# Side-chain choices in a minibinder against an Archaeoglobaceae redox protein

The site on this putative redox protein from Archaeoglobaceae, annotated as a regulator of disulfide bond formation, places aromatic rings beside acidic and basic side chains. A binder has to cover the greasy surface without stranding the polar groups around it.

Target sequence, possibly one domain of the protein: MKVRKSVDCIGMFCPTPLFEARKAVEEVEVGEIVEVLADDPSAKKDIPEWAERAGHEVVDVKEDDGVFIIKIRRGV

Starting minibinder, 82 residues: GRHERAEARFILELFLREFRKLVNSGASREEKLRRIRQMIDAFDEFAEDVRGRFRGALSERELRIFRWLERALRELLRRLEQ

A model of the two together, with the target as the first chain:
């Protein structure tokens, strides 16, 4: 899967990573993938849930050394 | 549409949760100040969306909660800056 855009939200608190993710998704085409990096524990659940409600698809969630790596495919 | 409504509700609920956590936290005054300023910056962006892309997405009850929260965030900031 090719990542079209990657957003570094390390050090940001909820809900800022969600707003950065949303902005990045709006900047890509439908079907393209945005990667979000965040270390706020809330982001692990909130960003995927937001993405689903907003009509997007969460295609991968990984954690590496306290950093969550969330890949979202724009759906609308 | 349906996605805008679901998204707007989720974001409003998220702000309510985070505001309650901050108010009830044992964090220092300085940490609360840092957190509330970040939260207000994000909330102002959401407020623009409520007037734009989310127009009509929130019910009247949800709009009352939204307006209350806008005031509550700034009230907390004002108190912490004392």
């Amino acid at each position: 899967m090719k990542v079209r855009k990657s957003v570094d939200c390390i050090g940001m608190f909820c809900p800022t990573p969600l707003f950065e993710a949303r902005k990045a998704v709006e900047e890509v085409e439908v079907g393209e993938i945005v990667e979000v990096l965040a270390d706020d524990p809330s982001a692990k659940k909130d960003i995927p849930e937001w993405a689903e409600r907003a009509g997007h698809e969460v295609v991968d969630v990984k954690e590496d050394d306290g950093v969550f790596i969330i890949k979202i495919r724009r759906g609308v | 549409g349906r996605h805008e409504r679901a998204e707007a509700r989720f974001i409003l609920e998220l702000f309510l949760r985070e505001f309650r956590k901050l108010v009830n936290s044992g964090a220092s005054r300085e940490e609360k100040l840092r957190r509330i300023r970040q939260m207000i910056d994000a909330f102002d962006e959401f407020a623009e969306d409520v007037r734009g892309r989310f127009r009509g997405a929130l019910s009247e009850r949800e709009l009352r909660i939204f307006r209350w929260l806008e005031r509550a965030l700034r009230e907390l900031l004002r108190r912490l800056e004392q």

The binder's first helix runs across target Pro15, Phe19, Asp46, Trp50 and Ala54, while its second meets target Phe13, Phe19 and Arg22. All structures and outcomes here are computed predictions, not measurements. Each variant is made from and compared with the working design, the best so far.

## His3Gln + Phe10Asn

This pair of first-helix substitutions ranks worse and is dropped. Binder Phe10 lies against target Leu18, Asp46, Glu49, Trp50 and Arg53, whereas asparagine reaches only Arg53. Binder Gln3 keeps target Ala54 but loses Gly55. Losing the broad aromatic surface is the likelier cause, although the substitutions are not separated.

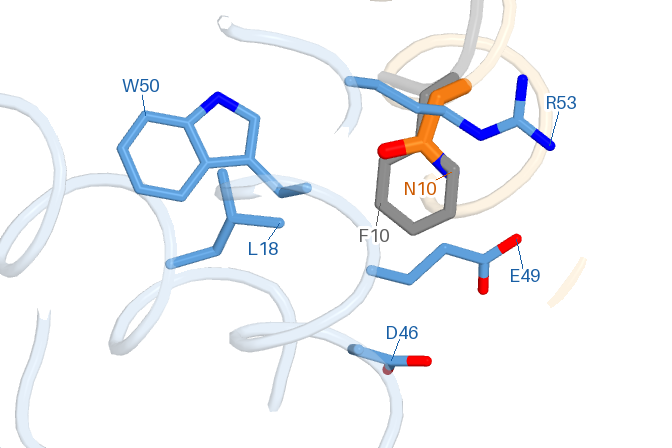
Phe10Asn, with the old side chain gray, the new one orange, and target Leu18, Asp46, Glu49, Trp50 and Arg53 blue. Here and below, any dashes link polar atoms that lie close in one sampled model; the discussion ignores those that don't recur across predictions.

## Lys21Tyr + Arg53Trp

The ranking hardly moves with Lys21Tyr + Arg53Trp, and neither is kept. In the first helix, binder Lys21 only grazes target Ser42. The binder's loop residue Arg53 forms a salt bridge with target Glu26 but sits near the like-charged target Arg22. Neither aromatic replacement makes a lasting contact, so the lost attraction and relieved repulsion may cancel.

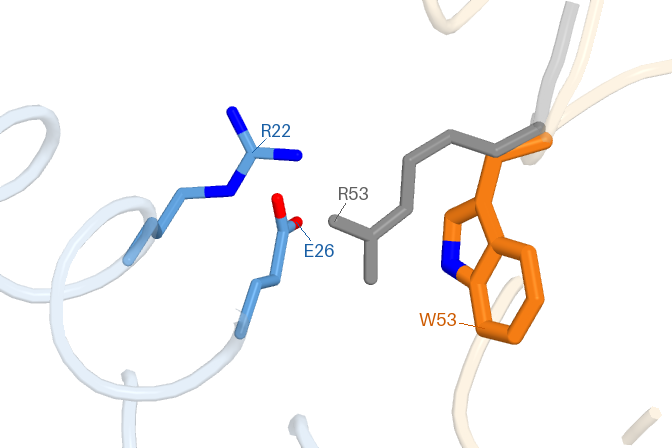
Binder Arg53Trp with target Arg22 and Glu26.

## His3Arg

His3Arg is predicted to boost binding and enters the working design. Near the start of the first helix, arginine retains target Ala54 and trades Gly55 for Val76. Elsewhere, binder Gln38 gains a hydrogen bond to the backbone of target Phe13, while binder Phe10 and Ile11 lose target Leu18. A flexible chain may fit this edge better than the histidine ring.

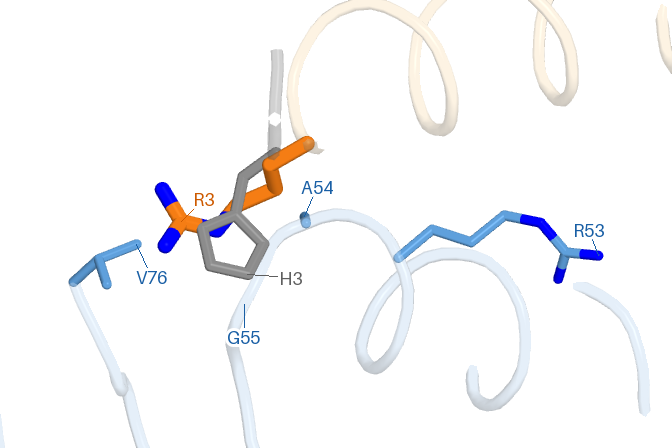
His3Arg beside target Arg53, Ala54, Gly55 and Val76.

## Arg3Ile + Ile11Leu

Together these substitutions rank about level with the working design, which stays as it is. Binder Ile3 holds target Ala54 without Val76, and binder Leu11 adds target Arg22 to the existing Phe19 contact. Either both first-helix positions tolerate these aliphatic chains, or a loss offsets a gain.

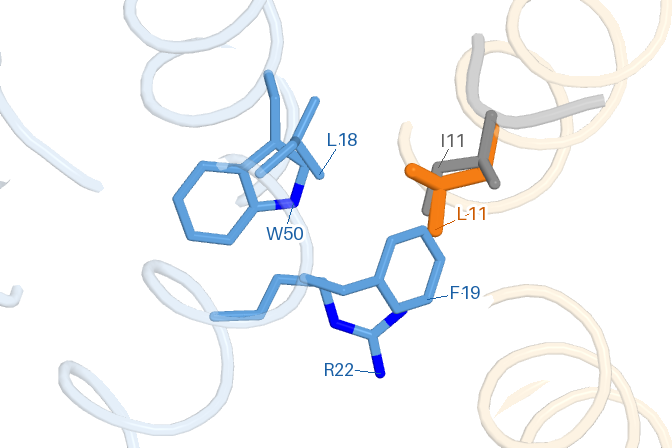
Ile11Leu among target Leu18, Phe19, Arg22 and Trp50.

## Leu14Val

Leu14Val, midway along the first helix, ranks better and is carried forward. Leucine touches target Cys14 and Pro15, while valine keeps only Pro15, and binder Glu18 gains a hydrogen bond to target Ser42. The shorter side chain may let the helix settle more comfortably against this target loop.

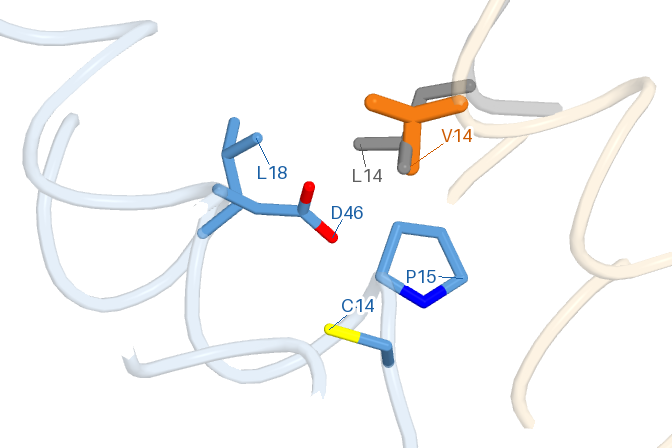
Leu14Val with target Cys14, Pro15, Leu18 and Asp46.

## Ala6Ser + Glu18Gln

A predicted boost in binding follows Ala6Ser + Glu18Gln, and both join the working design. Where binder Ala6 simply rests against target Arg53, serine hydrogen-bonds to it, including through the backbone. Binder Gln18 keeps target Cys14 and the Ser42 hydrogen bond, adds Pro15, and removes a negative charge near target Asp46. Both first-helix changes make chemical sense, but their shares are unknown.

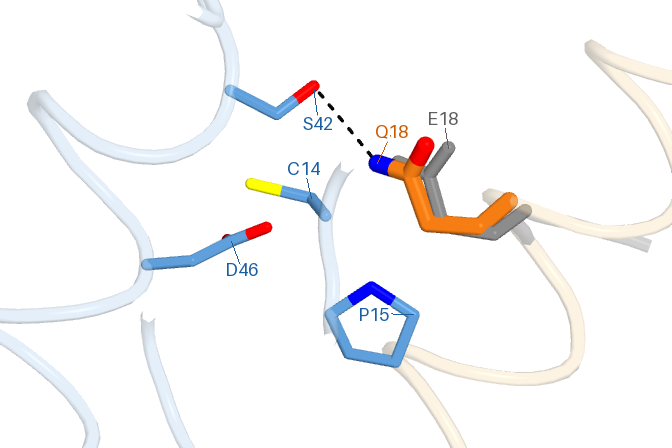
Glu18Gln near target Cys14, Pro15, Ser42 and Asp46.

## Gln38Thr + Ala42Leu

This second-helix variant ranks better and becomes the working design. Binder Ala42 reaches only target Phe19, while leucine spans Pro15, Thr16 and Phe19. Binder Thr38 gives up glutamine's contact and hydrogen bond with target Phe13 and merely brushes Thr16. Binder Arg34 also leaves target Phe13, while binder Val14 gains target Leu18. Fuller hydrophobic coverage plausibly outweighs the losses, though neither substitution is tested alone.

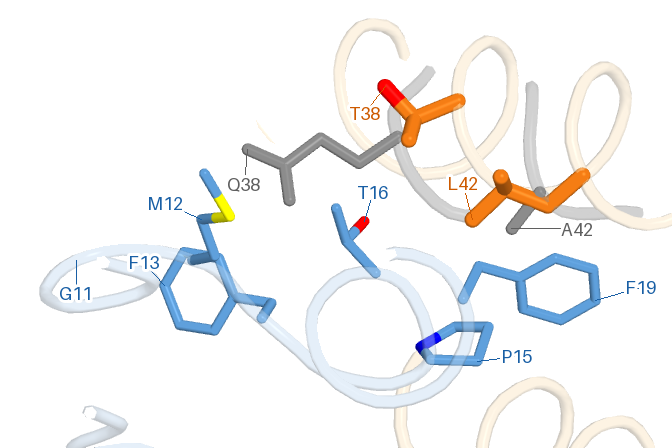
Gln38Thr + Ala42Leu facing target Phe13, Pro15, Thr16 and Phe19.

## Glu7Phe

Glu7Phe ranks far worse and is discarded. From the first helix, glutamate hydrogen-bonds to target Trp50 and lies against it and Ala54. Phenylalanine touches the same residues but cannot make that bond. Binder Arg3, Ser6 and Ile11 also lose packing against target Ala54, Arg53 and Phe19, respectively, suggesting that the ring both removes a polar anchor and unsettles the helix.

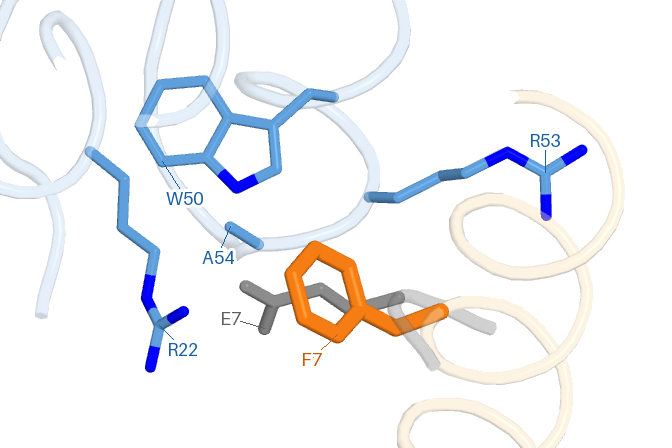
Glu7Phe with target Arg22, Trp50, Arg53 and Ala54.

## Ala57Ser

Ala57Ser leaves the ranking essentially unchanged and is not adopted. This binder loop position makes no lasting target contact with either side chain, so the added hydroxyl has no evident partner across the interface.

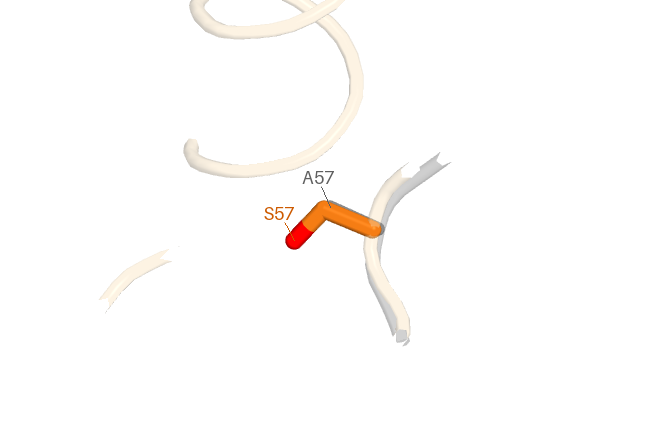
Ala57Ser, with no target residue near enough to draw.

## Glu7Phe + Arg35Leu

The combination is predicted to diminish binding sharply and is set aside. Binder Phe7 now touches target Arg22 and Trp50, again without the hydrogen bond, and binder Ile11 loses those same residues. In the second helix, Leu35 preserves arginine's contact with target Phe13. Given its effect alone, Glu7Phe probably accounts for the decline.

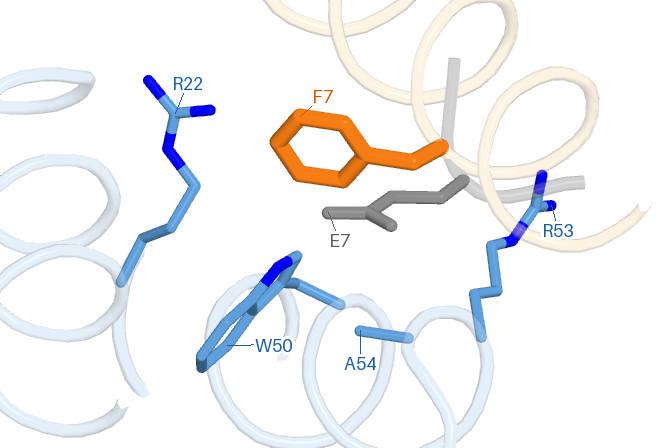
Glu7Phe in the paired variant, with target Arg22, Trp50, Arg53 and Ala54.

## Glu45Asp

With Glu45Asp the design ranks much the same, so glutamate stays. Binder Glu45 leans on target Phe19 from the second helix, and the shorter aspartate scarcely reaches it. That contact appears to contribute little.

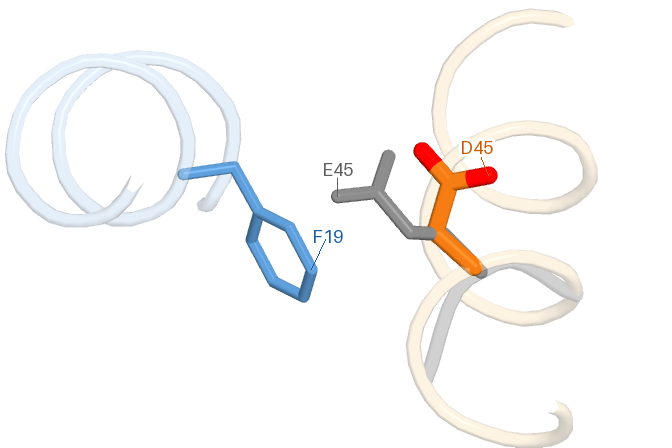
Glu45Asp beside target Phe19.

## Arg35Pro

No clear change in rank comes from Arg35Pro, and it is not retained. Binder position 35 loses target Phe13, and binder Gln18 loses target Pro15 and its bond to Ser42. Meanwhile, binder Glu7 gains a salt bridge with target Arg22, and binder Arg3 reaches target Gly55. Proline usually strains a helix, but here the gains may balance the costs.

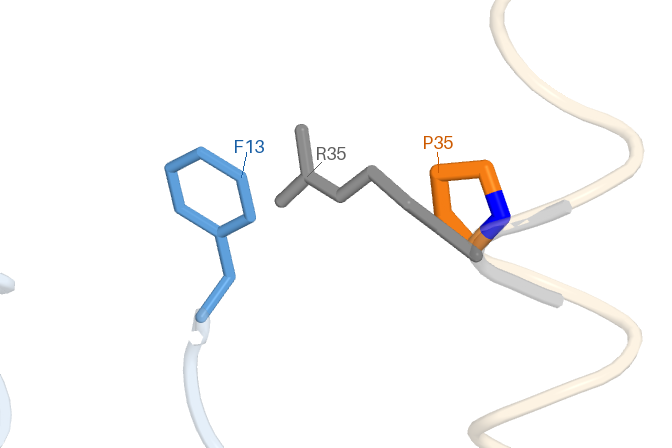
Arg35Pro with target Phe13.

## Arg3Leu

Arg3Leu ranks on a par with the working design, which keeps arginine. Leucine meets target Gly55 instead of Ala54. Binder Ser6 loses a hydrogen bond to target Arg53, while binder Glu7 pairs with target Arg22. Alongside the isoleucine variant, this suggests that arginine's advantage over histidine does not depend on its charge.

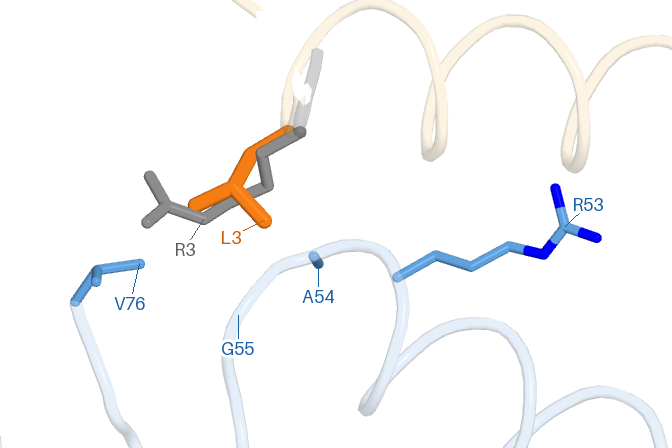
Arg3Leu near target Arg53, Ala54, Gly55 and Val76.

## Asp49Gly

Predicted binding holds steady with Asp49Gly, which is not carried forward. The second helix loses its salt bridge to target Arg22, but binder Glu7 forms one instead. One carboxylate may be standing in for another.

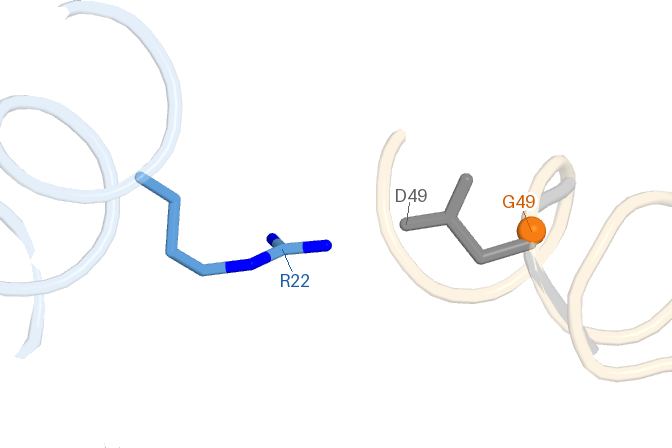
Asp49Gly with target Arg22.

## Glu45Met

Glu45Met makes no appreciable difference to the ranking, and glutamate again stays. Methionine lies against target Phe19 as glutamate does. A nonpolar chain generally suits an aromatic ring, but the aspartate and methionine results together suggest a permissive position.

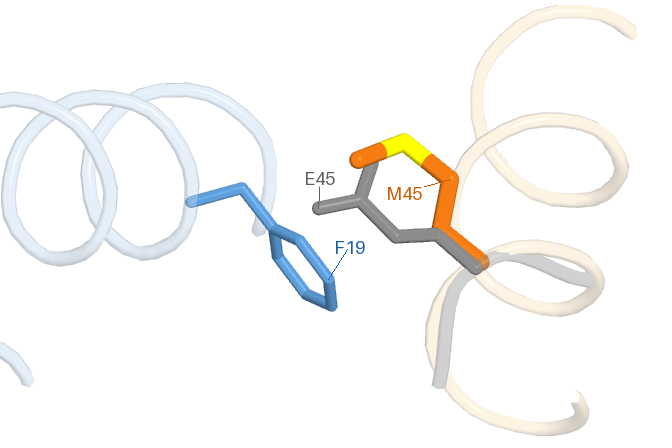
Glu45Met beside target Phe19.

## Gly1Ser + Asn24Arg

This variant ranks about the same, leaving the working design unaltered. Binder position 1 is at the chain's tip and position 24 is in the first helix. Neither engages the target consistently, before or after substitution.

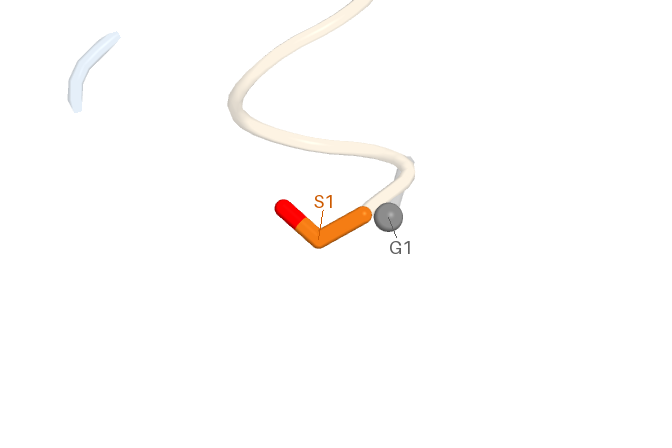
Gly1Ser, with no target residue within drawing distance.

## Ser6Trp + Arg17Asn

Ser6Trp + Arg17Asn ranks much worse and is rejected. Binder Trp6 still touches target Arg53 but lacks serine's hydrogen bonds, and the short, neutral Asn17 loses arginine's salt bridge with target Asp46. Either missing polar link on the first helix could be responsible, as could tryptophan's bulk.

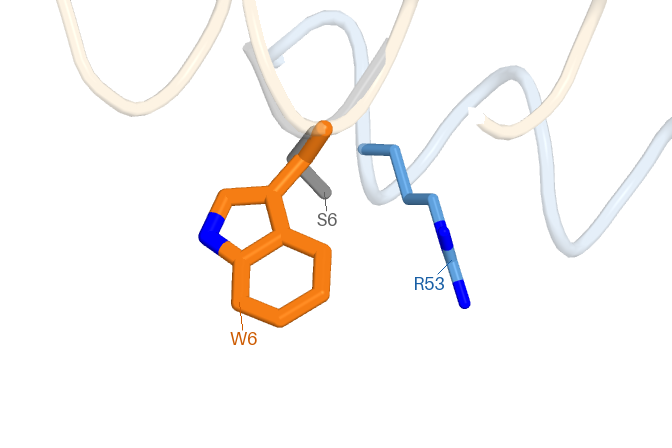
Ser6Trp against target Arg53.

## His3Arg + Ala6Ser + Leu14Val + Glu18Gln + Gln38Thr + Ala42Leu

These substitutions make up the best design overall, which ranks far better than the start and has a confidently predicted interface.

Final sequence: GRRERSEARFILEVFLRQFRKLVNSGASREEKLRRIRTMIDLFDEFAEDVRGRFRGALSERELRIFRWLERALRELLRRLEQ

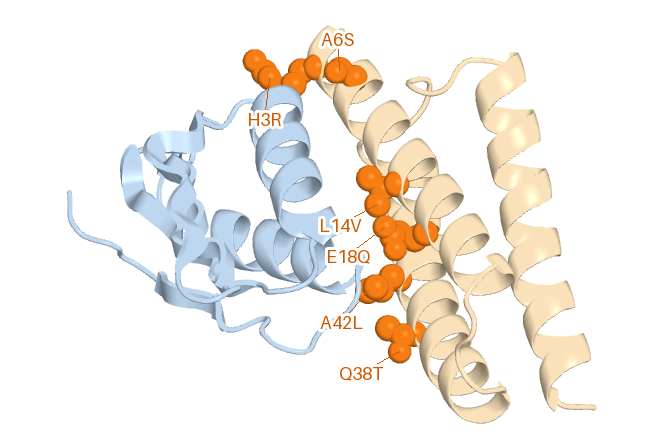
The final complex, with the target pale blue, the binder pale orange and side chains that differ from the start as orange spheres.

The predictions favor a first helix that combines hydrophobic contact with well-matched polar groups. Aromatic binder Phe10 covers the surface around target Trp50, while binder Ile11 and Phe15 meet target Phe19. Compact valine is preferred to leucine at binder position 14. On the second helix, the larger Leu42, introduced with Thr38, covers target Pro15, Thr16 and Phe19.

Among the polar positions, the clearest preference is for binder Glu7, a hydrogen-bond acceptor for target Trp50. Paired variants also support a small hydroxyl-bearing residue at binder position 6 for target Arg53, a long cation at 17 for target Asp46, and a neutral amide at 18 near target Ser42. Binder position 3 favors arginine over histidine but accepts leucine, and positions 35, 45 and 49 tolerate the changes tried. Substitutions away from the interface bring no predicted gain.

Above all, the predictions argue against phenylalanine at binder position 7. With less certainty, they disfavor a small polar residue at 10, a negative charge at 18, and a bulky ring at 6 combined with loss of the positive charge at 17.